# Side-chain swaps in a minibinder against a protein adenylyltransferase

Target, a protein adenylyltransferase or one domain of it: MKTLHEILKILEIHKQELKERFGVLKIGVFGSIARGEETGKSDIDIYVEIDLEKMSFSKYLELIDYLENLLGRKVDLLTRDSVETIRIPYIKEEIKGSIVYV

Starting minibinder, 94 residues: DEEVINFFLSQLKDILIDKKLRDNPDAIEEAFKKVIDKVSEYNKKRGVKMDKGEFLLQLFDIIVKFKRAGFSEEALKEVLDDLRDVLYIFMGLN

Folding the sequences together gives this model.
Amino acid sequence: MKTLHEILKILEIHKQELKERFGVLKIGVFGSIARGEETGKSDIDIYVEIDLEKMSFSKYLELIDYLENLLGRKVDLLTRDSVETIRIPYIKEEIKGSIVYV
Amino acid sequence: DEEVINFFLSQLKDILIDKKLRDNPDAIEEAFKKVIDKVSEYNKKRGVKMDKGEFLLQLFDIIVKFKRAGFSEEALKEVLDDLRDVLYIFMGLN
């Protein structure tokens, strides 16, 4: 099982490829892993800000696969604009306040 | 405005439930772009600015969520609510 610190370290090591290949401008971890509440089988909640000029649906799917291979667990990807569509304000603000950036 | 949202929602729903598209990311993206262009034309008549790339990325998020839930009827109801929220935002009705 990877800890938050280990996940952040892996993401930092690969940050340049994330940027160059997928247009990832910012990346962070949130959710149960960021709160220290995960059970070892939970999906990893990853927040990204992406350069839209470089993104296609094929690249979006590749990004998810890439992150899952790096981290060895399923990844739930949340983009900046997805955060802004969250209907329940306290959940939206809790997520925005909990992101641990790489 | 309700009728227009329902019109666009129906078009996005048709893309989500089209089993022939599910294994073709380029076809899904192209179908999404056509609906986004229609929303953009509607917004232009109303003086509402919209970022097509951001809209498209939201639709990618939603279809991946639907796929990961196994394309179930329960998941469809949830993602349709998400689609309505996205339409509301990008049509400037929030």

The site includes a target helix bearing Phe57, Tyr60, Ile64 and Glu68, a strand around Asp76, and a largely polar stretch from Thr79 to Arg87. The binder meets it with helices 2, 3 and 4. All structures and binding outcomes here are computed, with nothing measured at the bench.

Each mutant is made from, and compared with, the reference: the best design so far, initially the starting sequence. Swaps always refer to the binder.

## p.Gln58His + p.Asp81Glu

Binder Gln58, in helix 3, hydrogen-bonds to target Ser82 and the backbone of target Asp81. The binder's own Asp81, in helix 4, has no stable contact. What do histidine and glutamate do in their places?

Predicted binding is about the same, and the reference stays. His58 keeps the backbone bond and forms another with target Thr85, suggesting that a polar side chain of similar reach can stand in for glutamine. Binder Glu81 remains unengaged.

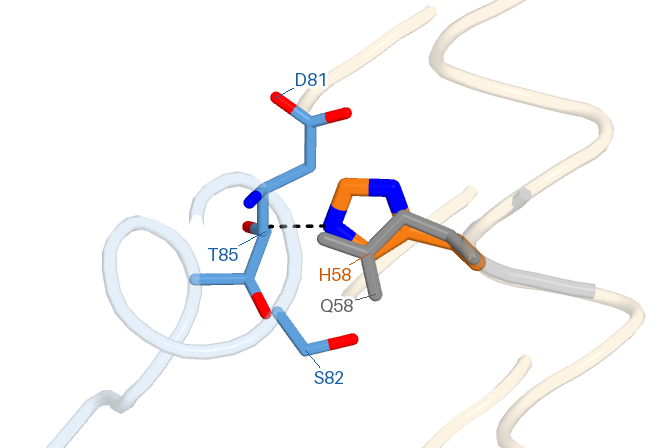
The p.Gln58His swap beside target Asp81, Ser82 and Thr85, with the old side chain gray, the new one orange and target residues blue. In every panel, a dashed line is a polar contact in that particular model; a bond that most other predictions lack is treated as absent in the text.

## p.Leu57Gly + p.Val64Ala

In helix 3, binder Leu57 nestles among target Leu52, Tyr60 and Thr79, while binder Val64 meets target Phe57, Tyr60 and Ile64. What happens when both shrink?

The predicted loss is large, and the mutant is dropped. No reliable bound arrangement emerges. Lost hydrophobic packing is a likely cause, and glycine may also loosen the helix, but the two swaps cannot be judged separately.

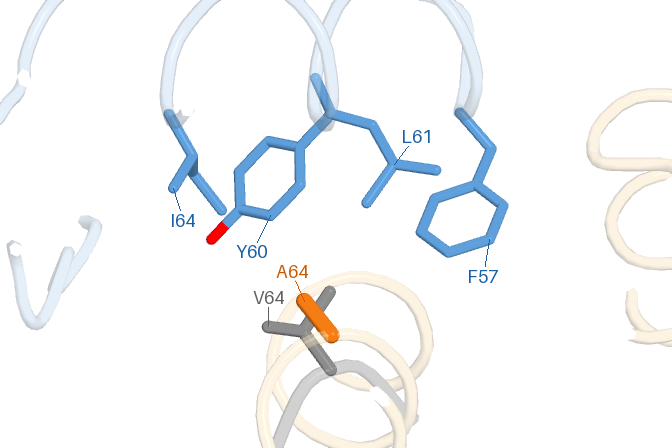
The p.Val64Ala swap with target Phe57, Tyr60, Leu61 and Ile64.

## p.Ile63Arg + p.Ile89Tyr

Binder Ile63, in helix 3, rests against target Phe57, and binder Ile89, in helix 4, against target Thr85. How do larger, more polar residues fare?

This mutant is a better predicted binder and becomes the reference. Arg63 still lies against target Phe57, Tyr89 covers target Glu84 as well as Thr85, and binder Gln58 gains a hydrogen bond to target Thr79. The broader ring may add useful surface while arginine's hydrocarbon stem preserves packing, though either swap could supply the gain.

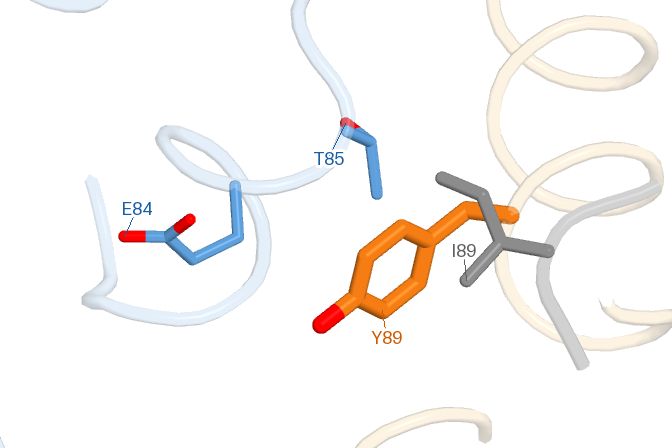
The p.Ile89Tyr swap with target Glu84 and Thr85.

## p.Phe60Val

Binder Phe60, in helix 3, sits against target Ser56, Phe57 and Tyr60. What follows when valine replaces the ring?

By the model, the mutant is far less likely to bind, so phenylalanine stays. The binder cannot be placed on the target with confidence. Valine is probably too small to fill the space beside the target's two aromatic rings.

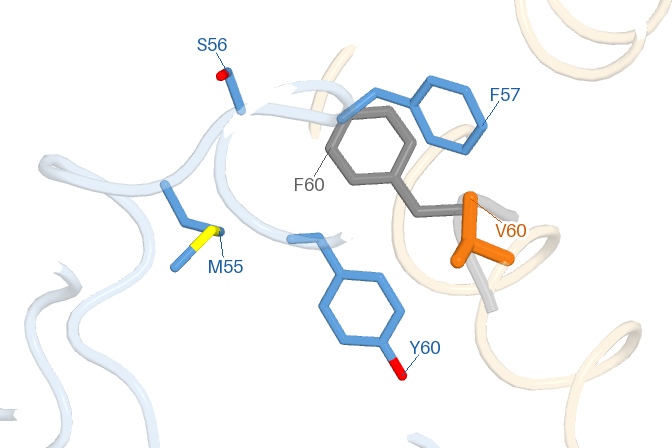
The p.Phe60Val swap with target Met55, Ser56, Phe57 and Tyr60.

## p.Asp61Ile + p.Tyr88Ile

In the reference, binder Asp61 in helix 3 hydrogen-bonds to target Tyr60, while binder Tyr88 in helix 4 has no lasting contact. What does isoleucine at both positions do?

The modelled interface deteriorates, and neither swap is kept. Ile61 touches target Tyr60 but cannot hydrogen-bond to it, and Ile88 finds no steady partner. Position 61 may prefer a polar group, although the swap at 88 could also affect the binder's own fold.

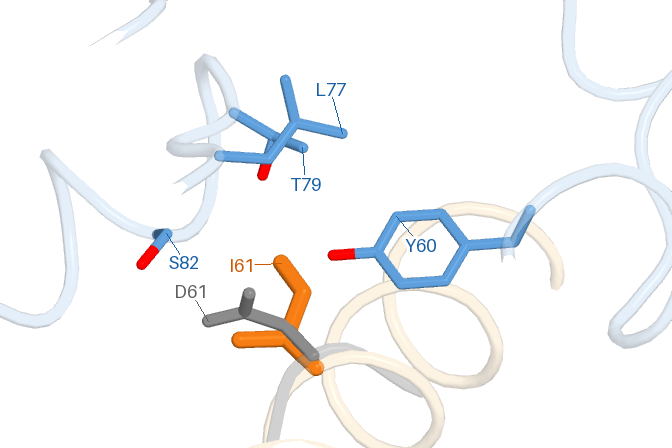
The p.Asp61Ile swap with target Tyr60, Leu77, Thr79 and Ser82.

## p.Glu29Leu + p.Leu57Phe

Binder Glu29, in helix 2, touches target Ser56 and hydrogen-bonds to the backbone of target Phe57. Binder Leu57 contacts target Leu52, Tyr60 and Thr79. What if the first turns nonpolar and the second aromatic?

The result is a far poorer predicted binder, and the reference stands. With no trustworthy placement, new contacts cannot be read. Leucine's side chain cannot make the backbone bond, and phenylalanine may fit its pocket badly; either or both could matter.

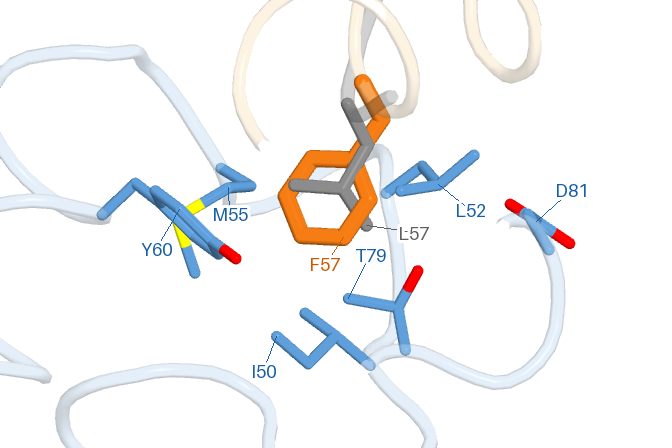
The p.Leu57Phe swap with target Ile50, Leu52, Met55, Tyr60, Thr79 and Asp81.

## p.Arg63Glu + p.Arg68Lys

Binder Arg63 leans on target Phe57. Further along helix 3, binder Arg68 forms salt bridges with target Glu68 and Asp76 and hydrogen-bonds to the backbone of target Val75. What comes of reversing one charge and shortening the other side chain?

A predicted loss follows, so both arginines remain. Glu63 keeps the Phe57 contact and Lys68 the backbone bond, but both salt bridges vanish, as does the bond from binder Gln58 to target Thr79. Arginine's longer, forked side chain may reach the target's acids more easily, though the charge reversal may share the blame.

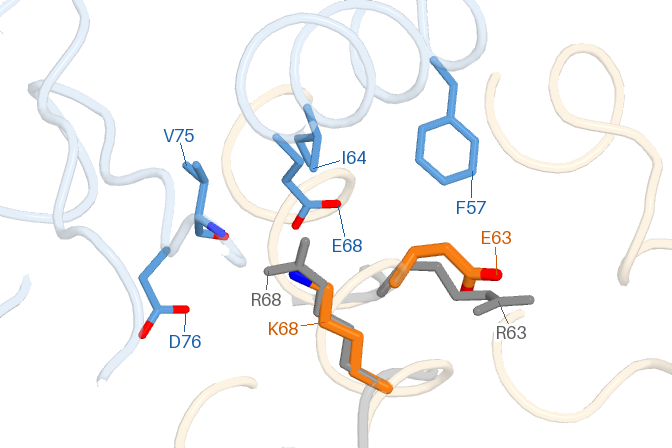
The p.Arg68Lys and p.Arg63Glu swaps with target Phe57, Ile64, Glu68, Val75 and Asp76.

## p.Asp61His + p.Val86Ile

Binder Asp61 hydrogen-bonds to target Tyr60, and binder Val86, in helix 4, only grazes target Thr85. How do histidine and isoleucine compare?

The modelled interface improves, making this the new reference. His61 hydrogen-bonds to target Asp76 and the backbone of target Leu77, while Ile86 has no consistent contact. Binder Gln58 trades its bond to target Thr79 for one to the backbone of target Asp81, which binder Tyr89 now also touches. Binder Arg68 loses its salt bridge to target Asp76.

Replacing an acid near target Asp76 with a hydrogen-bond donor is a plausible reason for the gain, but histidine is not tested alone.

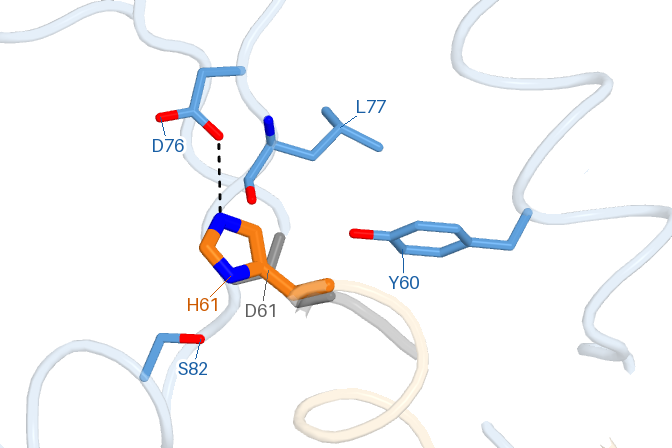
The p.Asp61His swap with target Tyr60, Asp76, Leu77 and Ser82.

## p.Glu54Met + p.His61Lys

Binder Glu54, in helix 3, touches target Leu52 and Asp81, placing two negative charges close together. Binder His61 bonds to the target strand at Asp76 and Leu77. What results from a neutral residue at 54 and a positive one at 61?

The mutant is a poorer predicted binder and is set aside. Met54 contacts target Asp81 and Glu84, and Lys61 forms a salt bridge with target Asp76 but lacks the backbone bond. Binder Phe90 gains contact with target Thr85, while binder Tyr89 leaves target Asp81. The charges look better matched, so the cost may lie in shape or bonding geometry at either position.

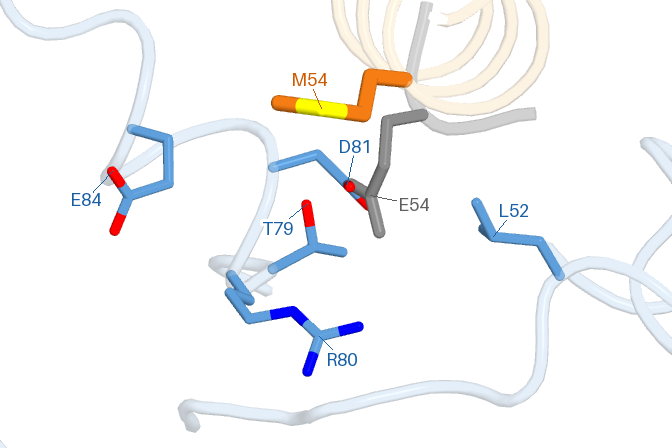
The p.Glu54Met swap with target Leu52, Thr79, Arg80, Asp81 and Glu84.

## p.Glu29Trp

Binder Glu29 lies against target Ser56 and bonds to the backbone of target Phe57. What does tryptophan do here?

It brings a large predicted loss, so glutamate is retained. Trp29 touches both target residues, but the hydrogen bond is gone. Backbone NH groups at the start of a helix, where target Phe57 sits, are good partners for a carboxylate. Neither tryptophan nor the earlier leucine offers one, which may explain both results.

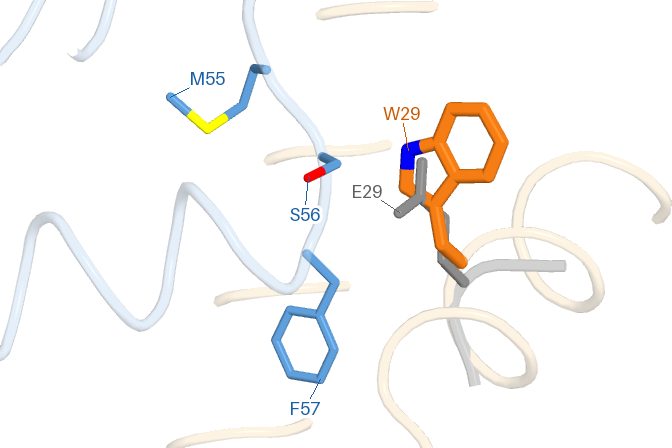
The p.Glu29Trp swap with target Met55, Ser56 and Phe57.

## p.Phe90Gln

Binder Phe90, in helix 4, makes only glancing contact with target Asp81. What changes when an amide replaces the ring?

The mutant is far more likely to bind, by the model, and takes over as the reference. Gln90 hydrogen-bonds to target Asp81. Binder Glu54 also gains contact with target Arg80, and binder Gln58 a bond to target Thr85. A donor probably suits this acidic neighbour better than a nonpolar ring does.

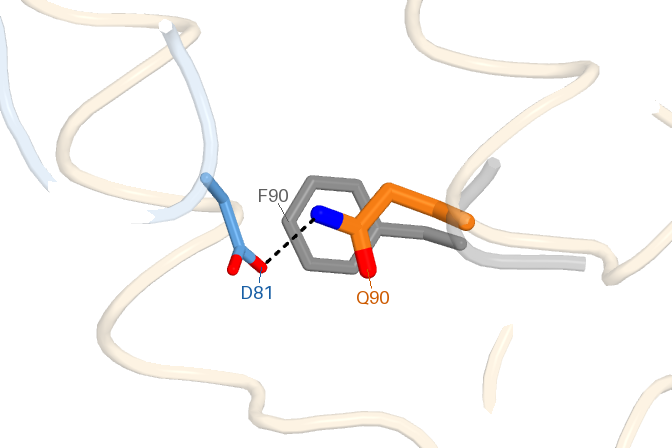
The p.Phe90Gln swap with target Asp81.

## p.Asp51Gly + p.Leu57Ile

Binder Asp51, in a loop, forms a salt bridge with target Arg80, and binder Leu57 sits among target Leu52, Tyr60 and Thr79. What happens with the acid removed and leucine exchanged for its isomer?

Predicted binding falls sharply, with no dependable bound structure, and the reference is unchanged. Glycine cannot form the salt bridge, and isoleucine branches closer to the backbone, which may spoil the fit. Their separate costs are unknown.

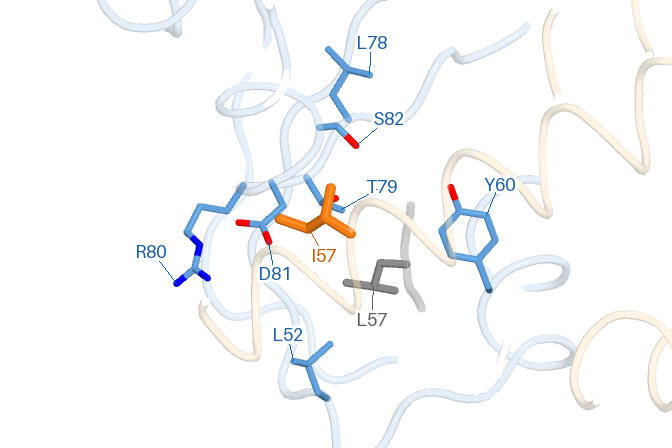
The p.Leu57Ile swap, laid onto the earlier design's pose, with target Leu52, Tyr60 and Leu78 through Ser82.

## p.Phe60Ile + p.Asp85Glu

Binder Phe60 contacts target Ser56, Phe57 and Tyr60, while binder Asp85, in helix 4, forms a salt bridge with target Arg87. How do an aliphatic residue and a longer acid perform?

The modelled interface deteriorates greatly, and both swaps are discarded. Glu85 keeps the salt bridge, but Ile60 reaches only target Phe57 and Tyr60. Binder His61 gains a bond to target Tyr60, yet binder Asp51 and Glu54 lose target Arg80, and Glu54 loses a bond to the backbone of target Asp81. Given the valine result, the missing ring is the likelier cause.

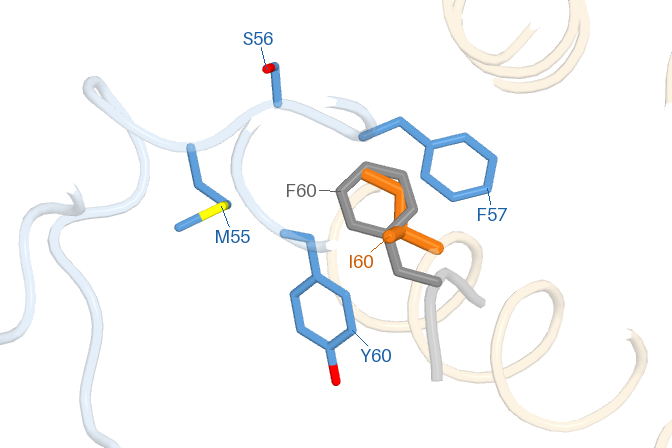
The p.Phe60Ile swap with target Met55, Ser56, Phe57 and Tyr60.

## p.Leu57Phe

Binder Leu57 occupies the space between target Leu52, Tyr60 and Thr79. What does phenylalanine do as the only swap?

It makes a far poorer predicted binder, so leucine stays. The ring keeps those neighbours and adds target Ile50. However, binder Asp51 and Glu54 again part from target Arg80, and Glu54 loses its bond to the backbone of target Asp81. The extra bulk may shift the binder enough to disrupt these nearby contacts.

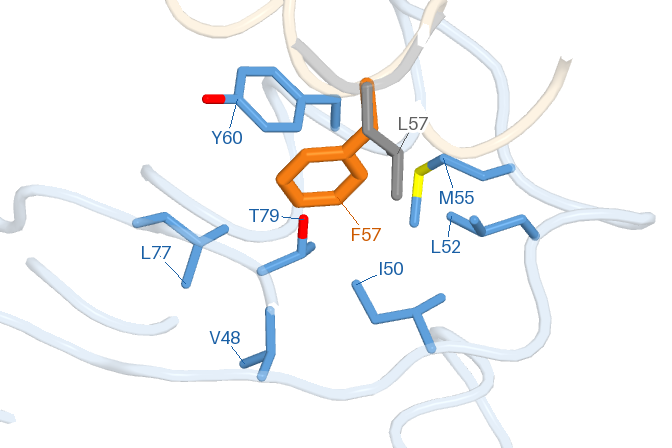
The p.Leu57Phe swap with target Val48, Ile50, Leu52, Met55, Tyr60, Leu77 and Thr79.

## p.Gln90Lys

Binder Gln90 hydrogen-bonds to target Asp81. What is the effect of a positive charge here?

The prediction is essentially level, and the reference keeps glutamine. Lys90 forms a salt bridge with the same aspartate. Either polar partner appears to serve, with no evident bonus for charge.

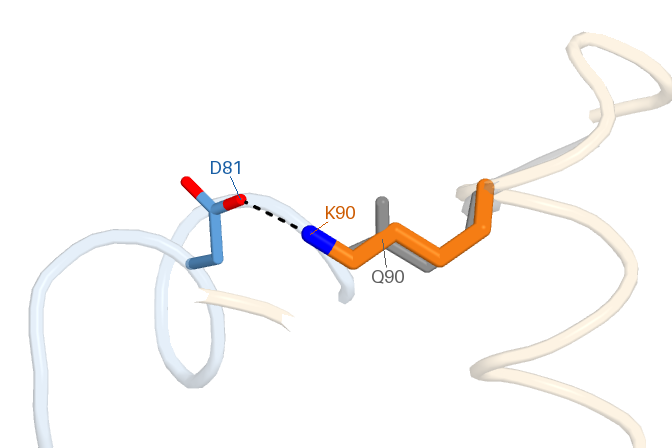
The p.Gln90Lys swap with target Asp81.

## p.Gln58Ser

Binder Gln58 lies along target Asp81 and Ser82, bonding to the former's backbone and to target Thr85. How does a shorter polar residue fare?

By the model, this mutant is less likely to bind, and it is not adopted. Ser58 merely brushes target Asp81 and Ser82, although binder Ile86 gains contact with target Thr85. Since histidine is tolerated at 58, serine's short reach is the probable problem.

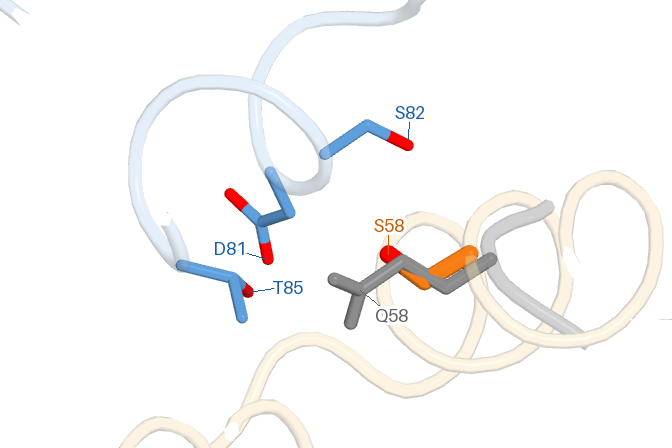
The p.Gln58Ser swap with target Asp81, Ser82 and Thr85.

## What this target wants from a binder

The best design overall carries p.Asp61His + p.Ile63Arg + p.Val86Ile + p.Ile89Tyr + p.Phe90Gln. It is a far better predicted binder than the start, with a confidently modelled interface.

Its sequence: DEEVINFFLSQLKDILIDKKLRDNPDAIEEAFKKVIDKVSEYNKKRGVKMDKGEFLLQLFHIRVKFKRAGFSEEALKEVLDDLRDILYYQMGLN

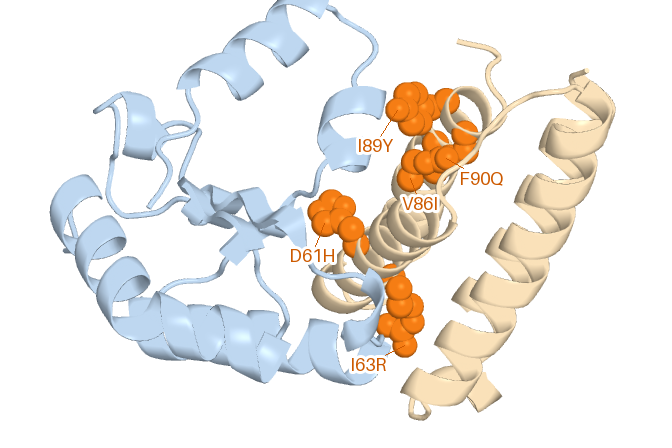
The whole final complex, with the target pale blue, the binder pale orange and side chains that differ from the start as orange spheres.

The predictions favor a closely fitted hydrophobic centre: binder Leu57, Phe60 and Val64 against the patch around target Phe57 and Tyr60. Single swaps support leucine at 57 and the aromatic ring at 60, while the evidence for Val64 comes from a pair.

Around that centre, they favor polar side chains that reach specific partners. The clearest cases are binder Glu29 for the backbone of target Phe57, glutamine or histidine at 58 for the region around target Asp81, and glutamine or lysine at 90 for that aspartate's side chain. Paired swaps give less direct support to binder His61 facing target Asp76, binder Arg68 facing target Glu68, binder Asp51 facing target Arg80, and the combination of binder Arg63 and Tyr89.

In the binder, the predictions argue against resizing Leu57, shrinking Phe60, shortening Gln58 to serine, or putting hydrophobic residues at 29, 90 and probably 61. An added contact or a better-matched charge does not guarantee a predicted gain, especially when neighbouring interactions are lost along the way.